Scientist: The target is phage antitermination protein Q from Moraxella caviae, possibly a single domain of it: MHEELIEWGKWARNNPDKLSYKSQWYEMIMRGNVPSKGGSYQITDEHALRIDCAVARLVRYSALLGRVFCLRYLLRLSERDIARDDFVSGAFNKHRRANRADVREALHKAEGFIASCLTQSA

The starting minibinder is: QPTEAYYENGPYYPLPPLSPEDQAEEARLVRALDDLFARYMAALRRGDMSREERERLYDEFREADERNQAFHERVIEEERQRRRRAAQ

Here is the predicted structure of the unmutated complex.
Amino acid sequence: MHEELIEWGKWARNNPDKLSYKSQWYEMIMRGNVPSKGGSYQITDEHALRIDCAVARLVRYSALLGRVFCLRYLLRLSERDIARDDFVSGAFNKHRRANRADVREALHKAEGFIASCLTQSA
Amino acid sequence: QPTEAYYENGPYYPLPPLSPEDQAEEARLVRALDDLFARYMAALRRGDMSREERERLYDEFREADERNQAFHERVIEEERQRRRRAAQ
């Protein structure tokens, strides 16, 4: 699964006009940043679009999980840098800041969500 | 814990076909989230978001996340119950 999501990220960075999540949250995630070119990728457009659809559903399910996922796979931030993001830290818990372990747990949940979406489409 | 621990709490499937009432509820939930993001982006562009405004927006995001998750989980659980009855 992880390698597929890395390939989706490369595809997404090379095909920004094809992304299904062009919403205000996309602008928030990209906030003045232009993603670096994604390099070569081996995922097909068809498979990448299936993953992209699952990511769009993830974002509607949970803004926190969607943002953490895109920061990791679209913007390629480390877990530590993701924990420092104002939205992630502020939206995670009312009483404390997010840490790297919280980000890792959120990534596992997001990845599981996407895996479930892809498994159901088989 | 890897992806397996997440699956033990139930898979996150694509939503099953929704009734008209559930379609309307999903639309309301999505619109509420989009409105929150629009307010957040507008405040960032102004460059004068106070600590209190930021905290209020984060509270609203958490509440929207909870509502979206509850809706999704309810619809999935109802589908699982229908399948169990059909198998009896």

Colleague: Every structure and effect here is predicted, with no binding measurements involved.

Scientist: Take P2L/D65A/N68Q. Binder Pro2 has no steady partner, Asp65 meets target Ser62 and Ala63, and binder Asn68 hydrogen-bonds to target Arg60's backbone.

Colleague: Predicted binding is weaker, so the starting design remains the reference, on which mutants are built. No reliable pose emerges to explain the loss.

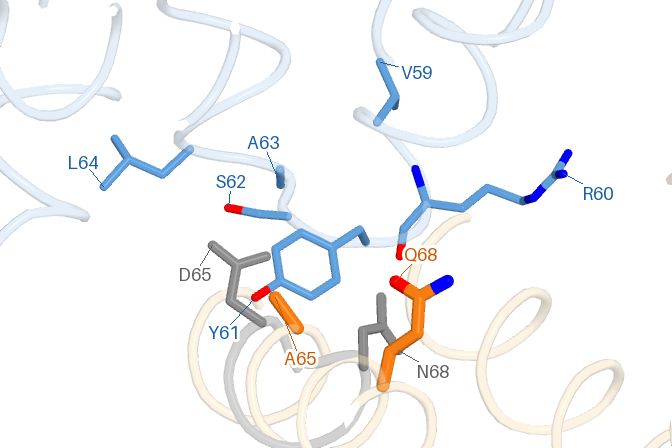
D65A/N68Q near target Arg60, Ser62 and Ala63, with old side chains gray, new ones orange and target residues blue. Each close-up shows one of several predicted models, with close polar atoms joined by dashes; the description keeps to bonds found in a majority of the models.

Scientist: And Y6W/F61W/N68V? Binder Tyr6 lacks stable contacts, while Phe61 and Asn68 meet target Phe87 and Arg60, respectively.

Colleague: It scores below the reference. Its placement is uncertain, though both mutants so far replace binder Asn68, hinting that this amide matters.

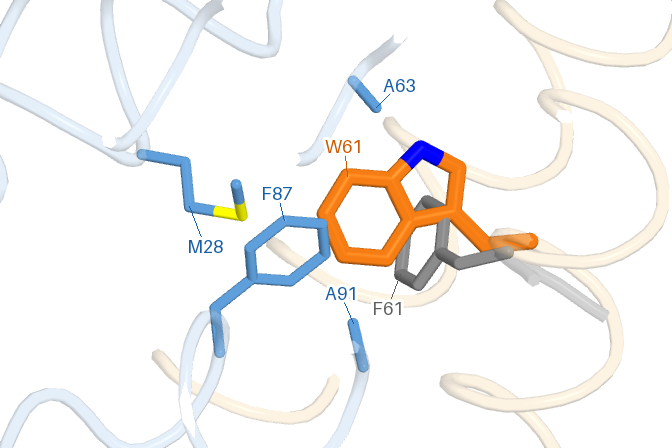
F61W near target Met28, Ala63 and Phe87.

Scientist: What about M41D/L57F/Y58H? Binder Met41, in helix 2, touches target Met28. In binder helix 3, Leu57 has no partner, while Tyr58 meets target Phe87, Gly90 and Asp86's backbone.

Colleague: Predicted affinity is far higher, making this the reference. The pose shifts, binder Asp41 forms a salt bridge with target Arg31, and binder His58 keeps a backbone hydrogen bond to target Asp86. Binder Phe57 stays unengaged. The charge pair plausibly helps, but no substitution is isolated.

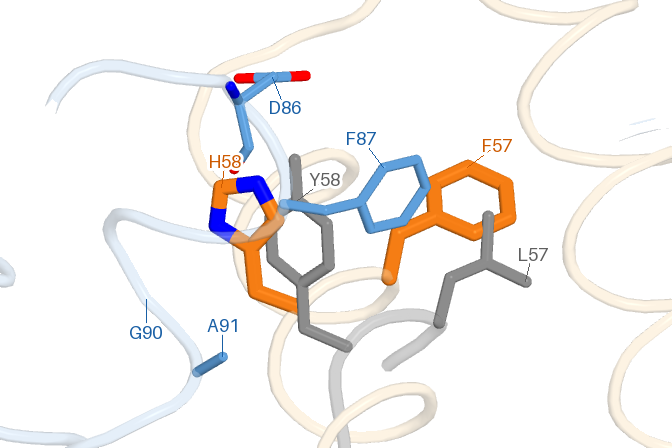
L57F/Y58H near target Asp86, Phe87 and Gly90.

Scientist: Then H58N, replacing the histidine against target Asp86?

Colleague: It scores above the reference and replaces it. The binder shifts, with its Asn58 only grazing target Asp86, Phe87 and Gly90, so the contacts don't explain the gain.

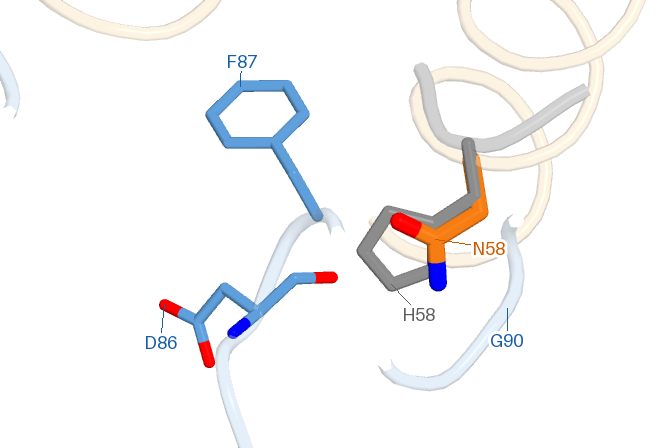
H58N near target Asp86, Phe87 and Gly90.

Scientist: Consider Y13W/Y40R/E73H. Binder Tyr13, in a loop, brushes target Ser116 and Gln120. Binder Tyr40 meets target Met28, Asp86 and Phe87, and binder Glu73 hydrogen-bonds to target Tyr61.

Colleague: Predicted binding is much weaker. Binder Trp13 reaches target Arg57, Cys117 and Gln120, and binder His73 keeps the hydrogen bond. Binder Arg40 pairs with target Asp86 but leaves Met28, and the bridge to target Arg31 disappears. Those losses may outweigh the gains.

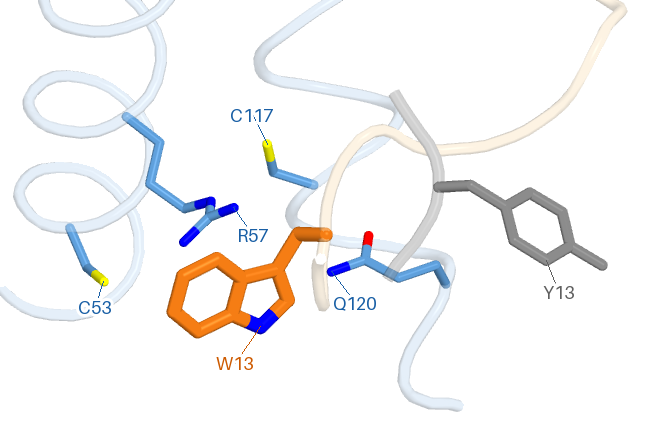
Y13W near target Arg57, Cys117 and Gln120.

Scientist: How about P11F/Y12V/D65W? Binder Pro11 and Tyr12 lie by target Phe113, while binder Asp65 hydrogen-bonds to target Ser62 and the backbone of Ala63 and Leu64.

Colleague: It is far inferior by the score, with no dependable pose. Tryptophan probably cannot replace a small carboxylate accepting backbone hydrogen bonds, though the loop substitutions may contribute.

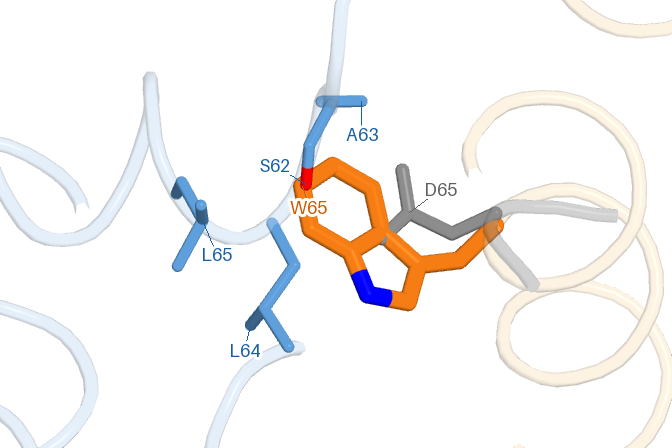
D65W near target Ser62, Ala63 and Leu64.

Scientist: And T3N/R54G/R62Q? Binder Thr3 is unengaged, and Arg54 pairs with target Asp86. Binder Arg62 meets target Gly90, Ala91 and Lys94.

Colleague: Predicted affinity is much lower, and the placement is unresolved. Glycine removes a salt bridge and may loosen helix 3.

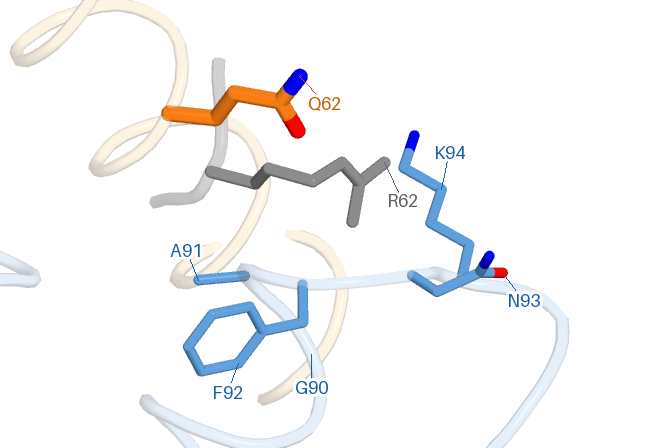
R62Q near target Gly90, Ala91 and Lys94.

Scientist: What does P2L do alone, at a loop position without steady contacts?

Colleague: Predicted binding is about unchanged, and the reference stays. Binder Leu2 finds no partner either, suggesting the earlier loss came from D65A/N68Q.

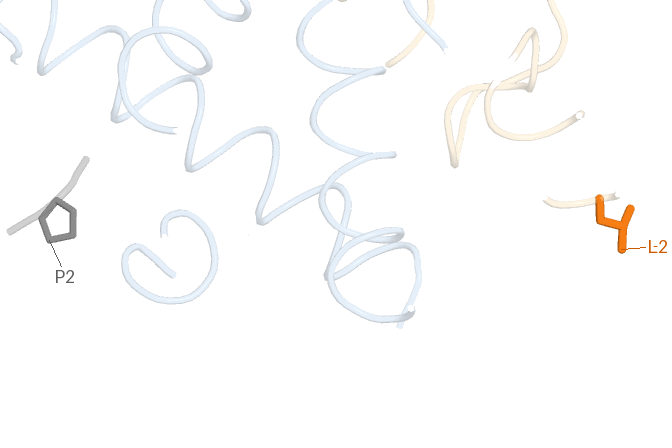
P2L, with no target residue near enough to draw.

Scientist: And A38V, where binder helix 2 grazes target Gln24?

Colleague: This is expected to be a weaker binder. Its Val38 makes no lasting contact, although neighbours gain some, so the cause is unclear.

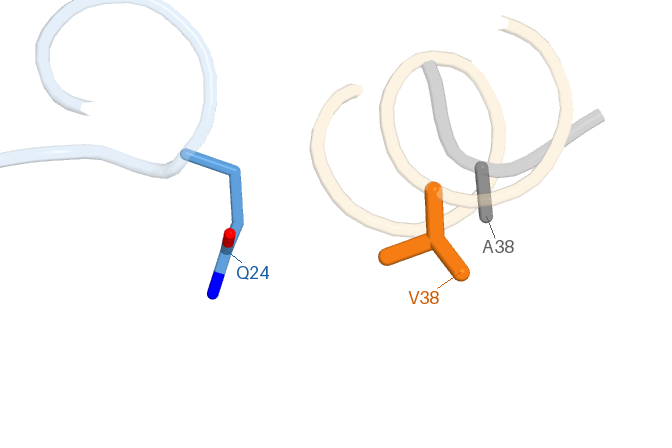
A38V near target Gln24.

Scientist: Take Y7F/D41N/N58H. Binder Tyr7 is unengaged, Asp41 pairs with target Arg31, and binder Asn58 skims the target's Asp86 patch.

Colleague: It scores below the reference. Binder Phe7 brushes target Gly112, and binder His58 hydrogen-bonds to target Asp86's backbone. Binder Asn41 trades the salt bridge for target Gln24 and Met28. Losing the charge may hurt, but so may reversing H58N.

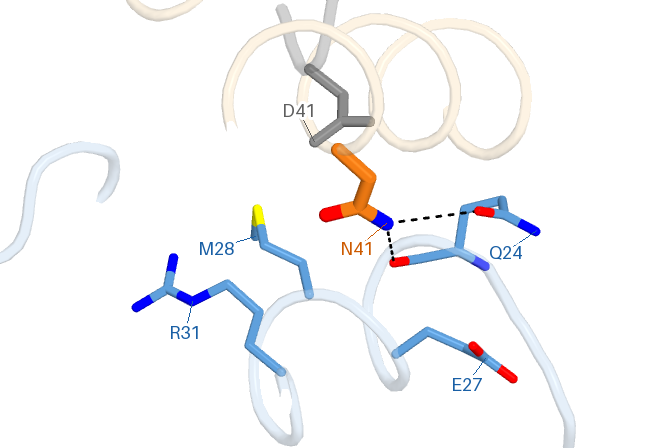
D41N near target Gln24, Met28 and Arg31.

Scientist: What of R54Y/Q69D/E73D? These helix 3 positions make polar contacts with target Asp86, Ser62 and Tyr61, respectively.

Colleague: Predicted binding is far weaker, without a trustworthy pose. Tyrosine cannot keep the salt bridge, and the shorter aspartates may not reach their partners.

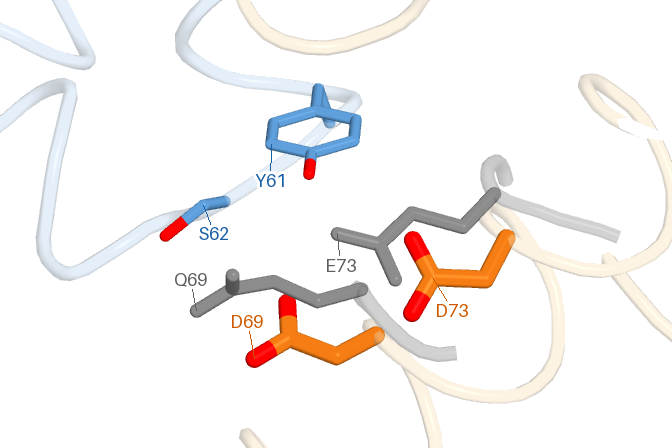
Q69D/E73D near target Tyr61 and Ser62.

Scientist: And N58H/A64S/E73A? Binder Asn58 skims the target's Asp86 patch, binder Ala64 has no partner, and Glu73 hydrogen-bonds to target Tyr61.

Colleague: Predicted binding is far stronger, and this becomes the reference. In a shifted pose, binder His58 rests against target Asp86, Gly90 and Ala91, and binder Phe37 exchanges target Phe87 for Gln24 and Val59. Binder Ser64 and Ala73 make no steady contacts. Histidine previously scored below asparagine, so the gain probably depends on the accompanying substitutions.

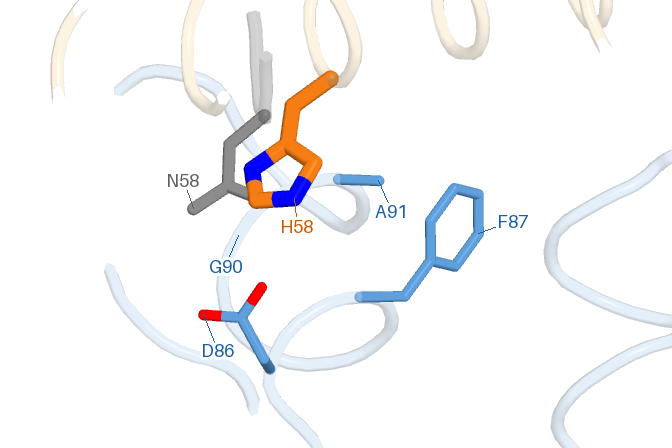
N58H near target Asp86, Gly90 and Ala91.

Scientist: Consider Y13M/F61Y/N68E. Binder Tyr13 brushes target Ser116 and Gln120, binder Phe61 covers target Ala63 and Phe87, and binder Asn68 touches target Tyr61.

Colleague: It scores far below the reference and cannot be placed reliably. An added hydroxyl may suit that nonpolar patch poorly, though the other substitutions could be responsible.

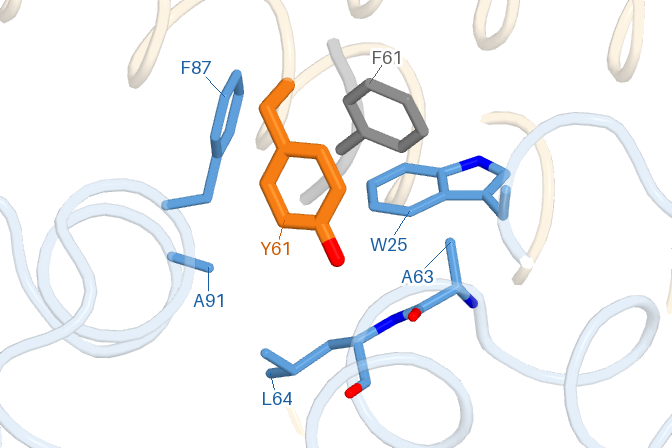
F61Y near target Trp25, Ala63 and Phe87.

Scientist: How about D41H/F61V/Q69N? Binder Asp41 meets target Met28 and Arg31, binder Phe61 covers that same patch, and Gln69 touches target Tyr61.

Colleague: Predicted affinity is much lower, again with no settled pose. Losing both the salt bridge and aromatic packing is a plausible cause.

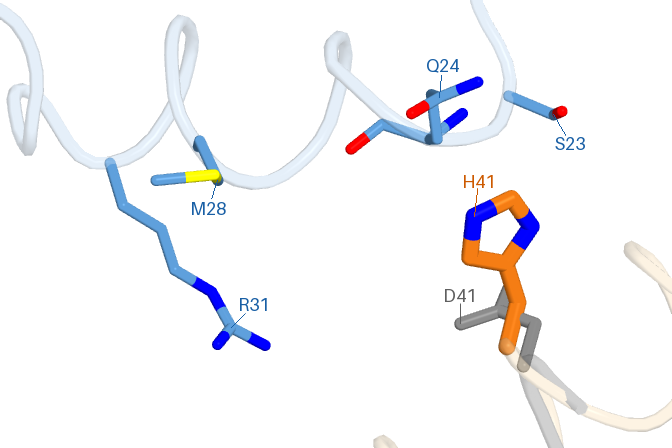
D41H near target Met28 and Arg31.

Scientist: And H58I alone, where histidine lies against target Asp86, Gly90 and Ala91?

Colleague: This is expected to be a much weaker binder. Its Ile58 contacts target Asp86 and Phe87, the pose moves, and binder Asp59 loses its salt bridge to target Lys94. A branched, nonpolar side chain seems to fit poorly here.

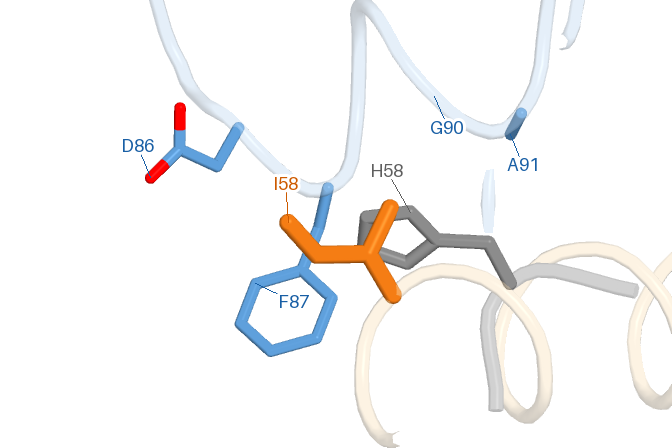
H58I near target Asp86, Phe87, Gly90 and Ala91.

Scientist: Take P2Q/F37Y/R62E. Binder Pro2 is unengaged, and Phe37 nestles among target Gln24, Trp25, Met28, Val59 and Ala63. Binder Arg62 hydrogen-bonds to the target backbone at Gly90 and Ala91.

Colleague: It is far inferior by the score. The binder shifts, its Gln2 and Glu62 lack partners, and Tyr37 keeps only target Gln24 and Trp25. The largely hydrophobic pocket may disfavor a hydroxyl, though the charge reversal could also matter.

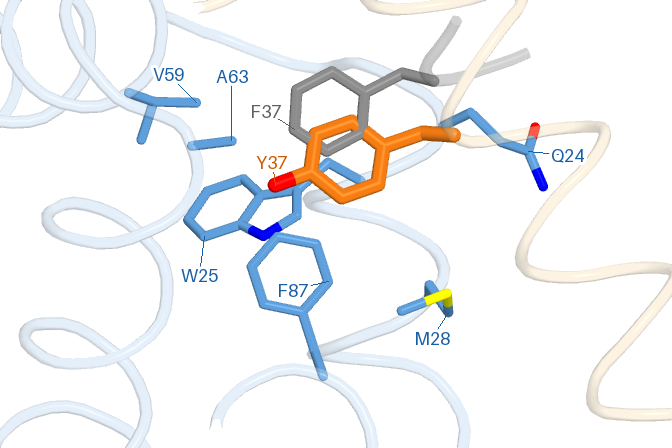
F37Y near target Gln24, Trp25, Met28 and Val59.

Scientist: What about D65Y, replacing the aspartate bonded to target Ser62 and the adjoining backbone?

Colleague: Predicted binding is far weaker, and no credible pose remains. This lone substitution suggests the site needs a compact hydrogen-bond acceptor, consistent with the alanine and tryptophan mutants.

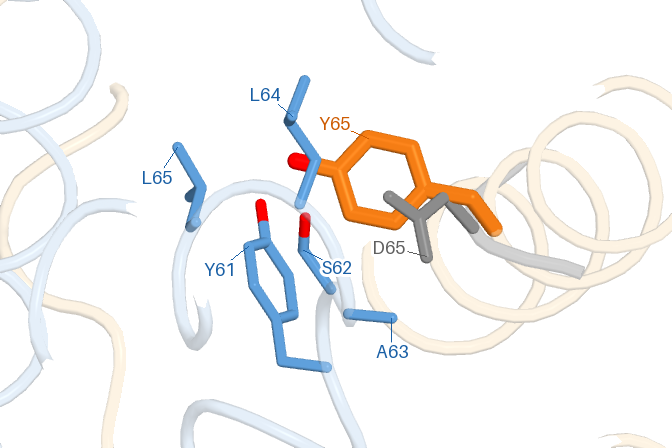
D65Y near target Ser62, Ala63 and Leu64.

Scientist: And P2F/Y12T/R62I? Binder Pro2 has no partner, Tyr12's backbone bonds to target Ser116, and binder Arg62 meets target Gly90, Ala91 and Lys94.

Colleague: It scores about level with the reference, which stays. Binder Phe2 is unengaged, while Thr12 and Ile62 graze target Ser116 and Ala91, respectively. Relieving repulsion from target Lys94 may offset the lost hydrogen bonds.

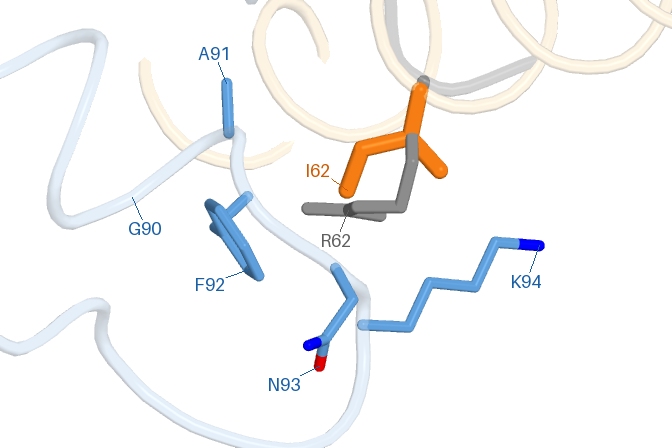
R62I near target Gly90, Ala91 and Lys94.

Scientist: Consider Y13R/P14T/R45P. Binder Tyr13 brushes target Ser116 and Gln120, binder Pro14 rests on target Cys117 and Gln120, and binder Arg45 adjoins target Arg31.

Colleague: Predicted affinity is much lower. The binder shifts, its Arg13 and Pro45 lack partners, and Thr14 only skims target Ser121. Proline may distort helix 2, and lost loop packing may add to the cost.

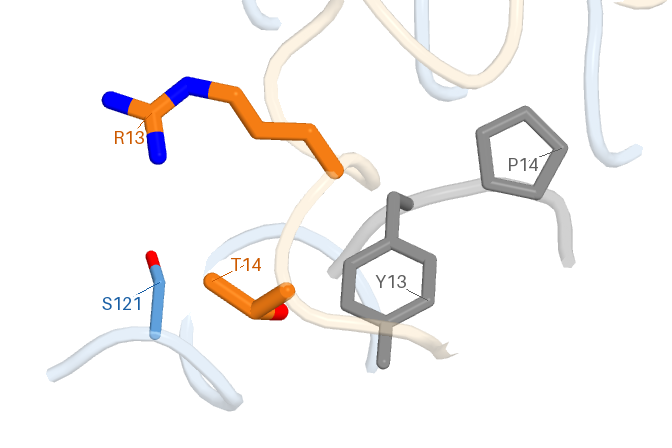
Y13R/P14T near target Ser121.

Scientist: Which design comes out best overall?

Colleague: The one carrying M41D/L57F/Y58H/A64S/E73A, which scores far above the start and has a confidently predicted interface: QPTEAYYENGPYYPLPPLSPEDQAEEARLVRALDDLFARYDAALRRGDMSREERERFHDEFRESDERNQAFHARVIEEERQRRRRAAQ

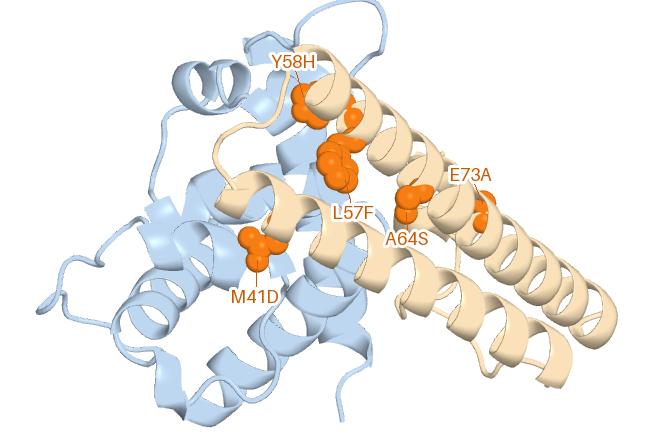
The final complex, with the target pale blue, the binder pale orange and side chains differing from the start as orange spheres.

Scientist: What does this target want from a binder?

Colleague: The predictions favor an aromatic core of binder Phe37, Tyr40 and Phe61 over target Trp25, Met28, Ala63 and Phe87. Around it, binder Asp41, Arg54 and Asp59 complement the charges of target Arg31, Asp86 and Lys94, while binder Asn68, Gln69 and His72 lie against target Tyr61. Support for these comes from modelled contacts and combined substitutions.

Single substitutions give clearer evidence for binder Asp65, a small acceptor facing the target backbone, and for a modest polar side chain at binder position 58, histidine or asparagine depending on context. Binder positions 2, 12 and 62 tolerate some change, and position 73 can be alanine.

The predictions disfavor bulky aromatics at binder position 65, isoleucine at 58 and valine at 38. Less certainly, they argue against adding hydroxyls to the core phenylalanines, removing the salt bridges, or putting glycine or proline into the contacting helices.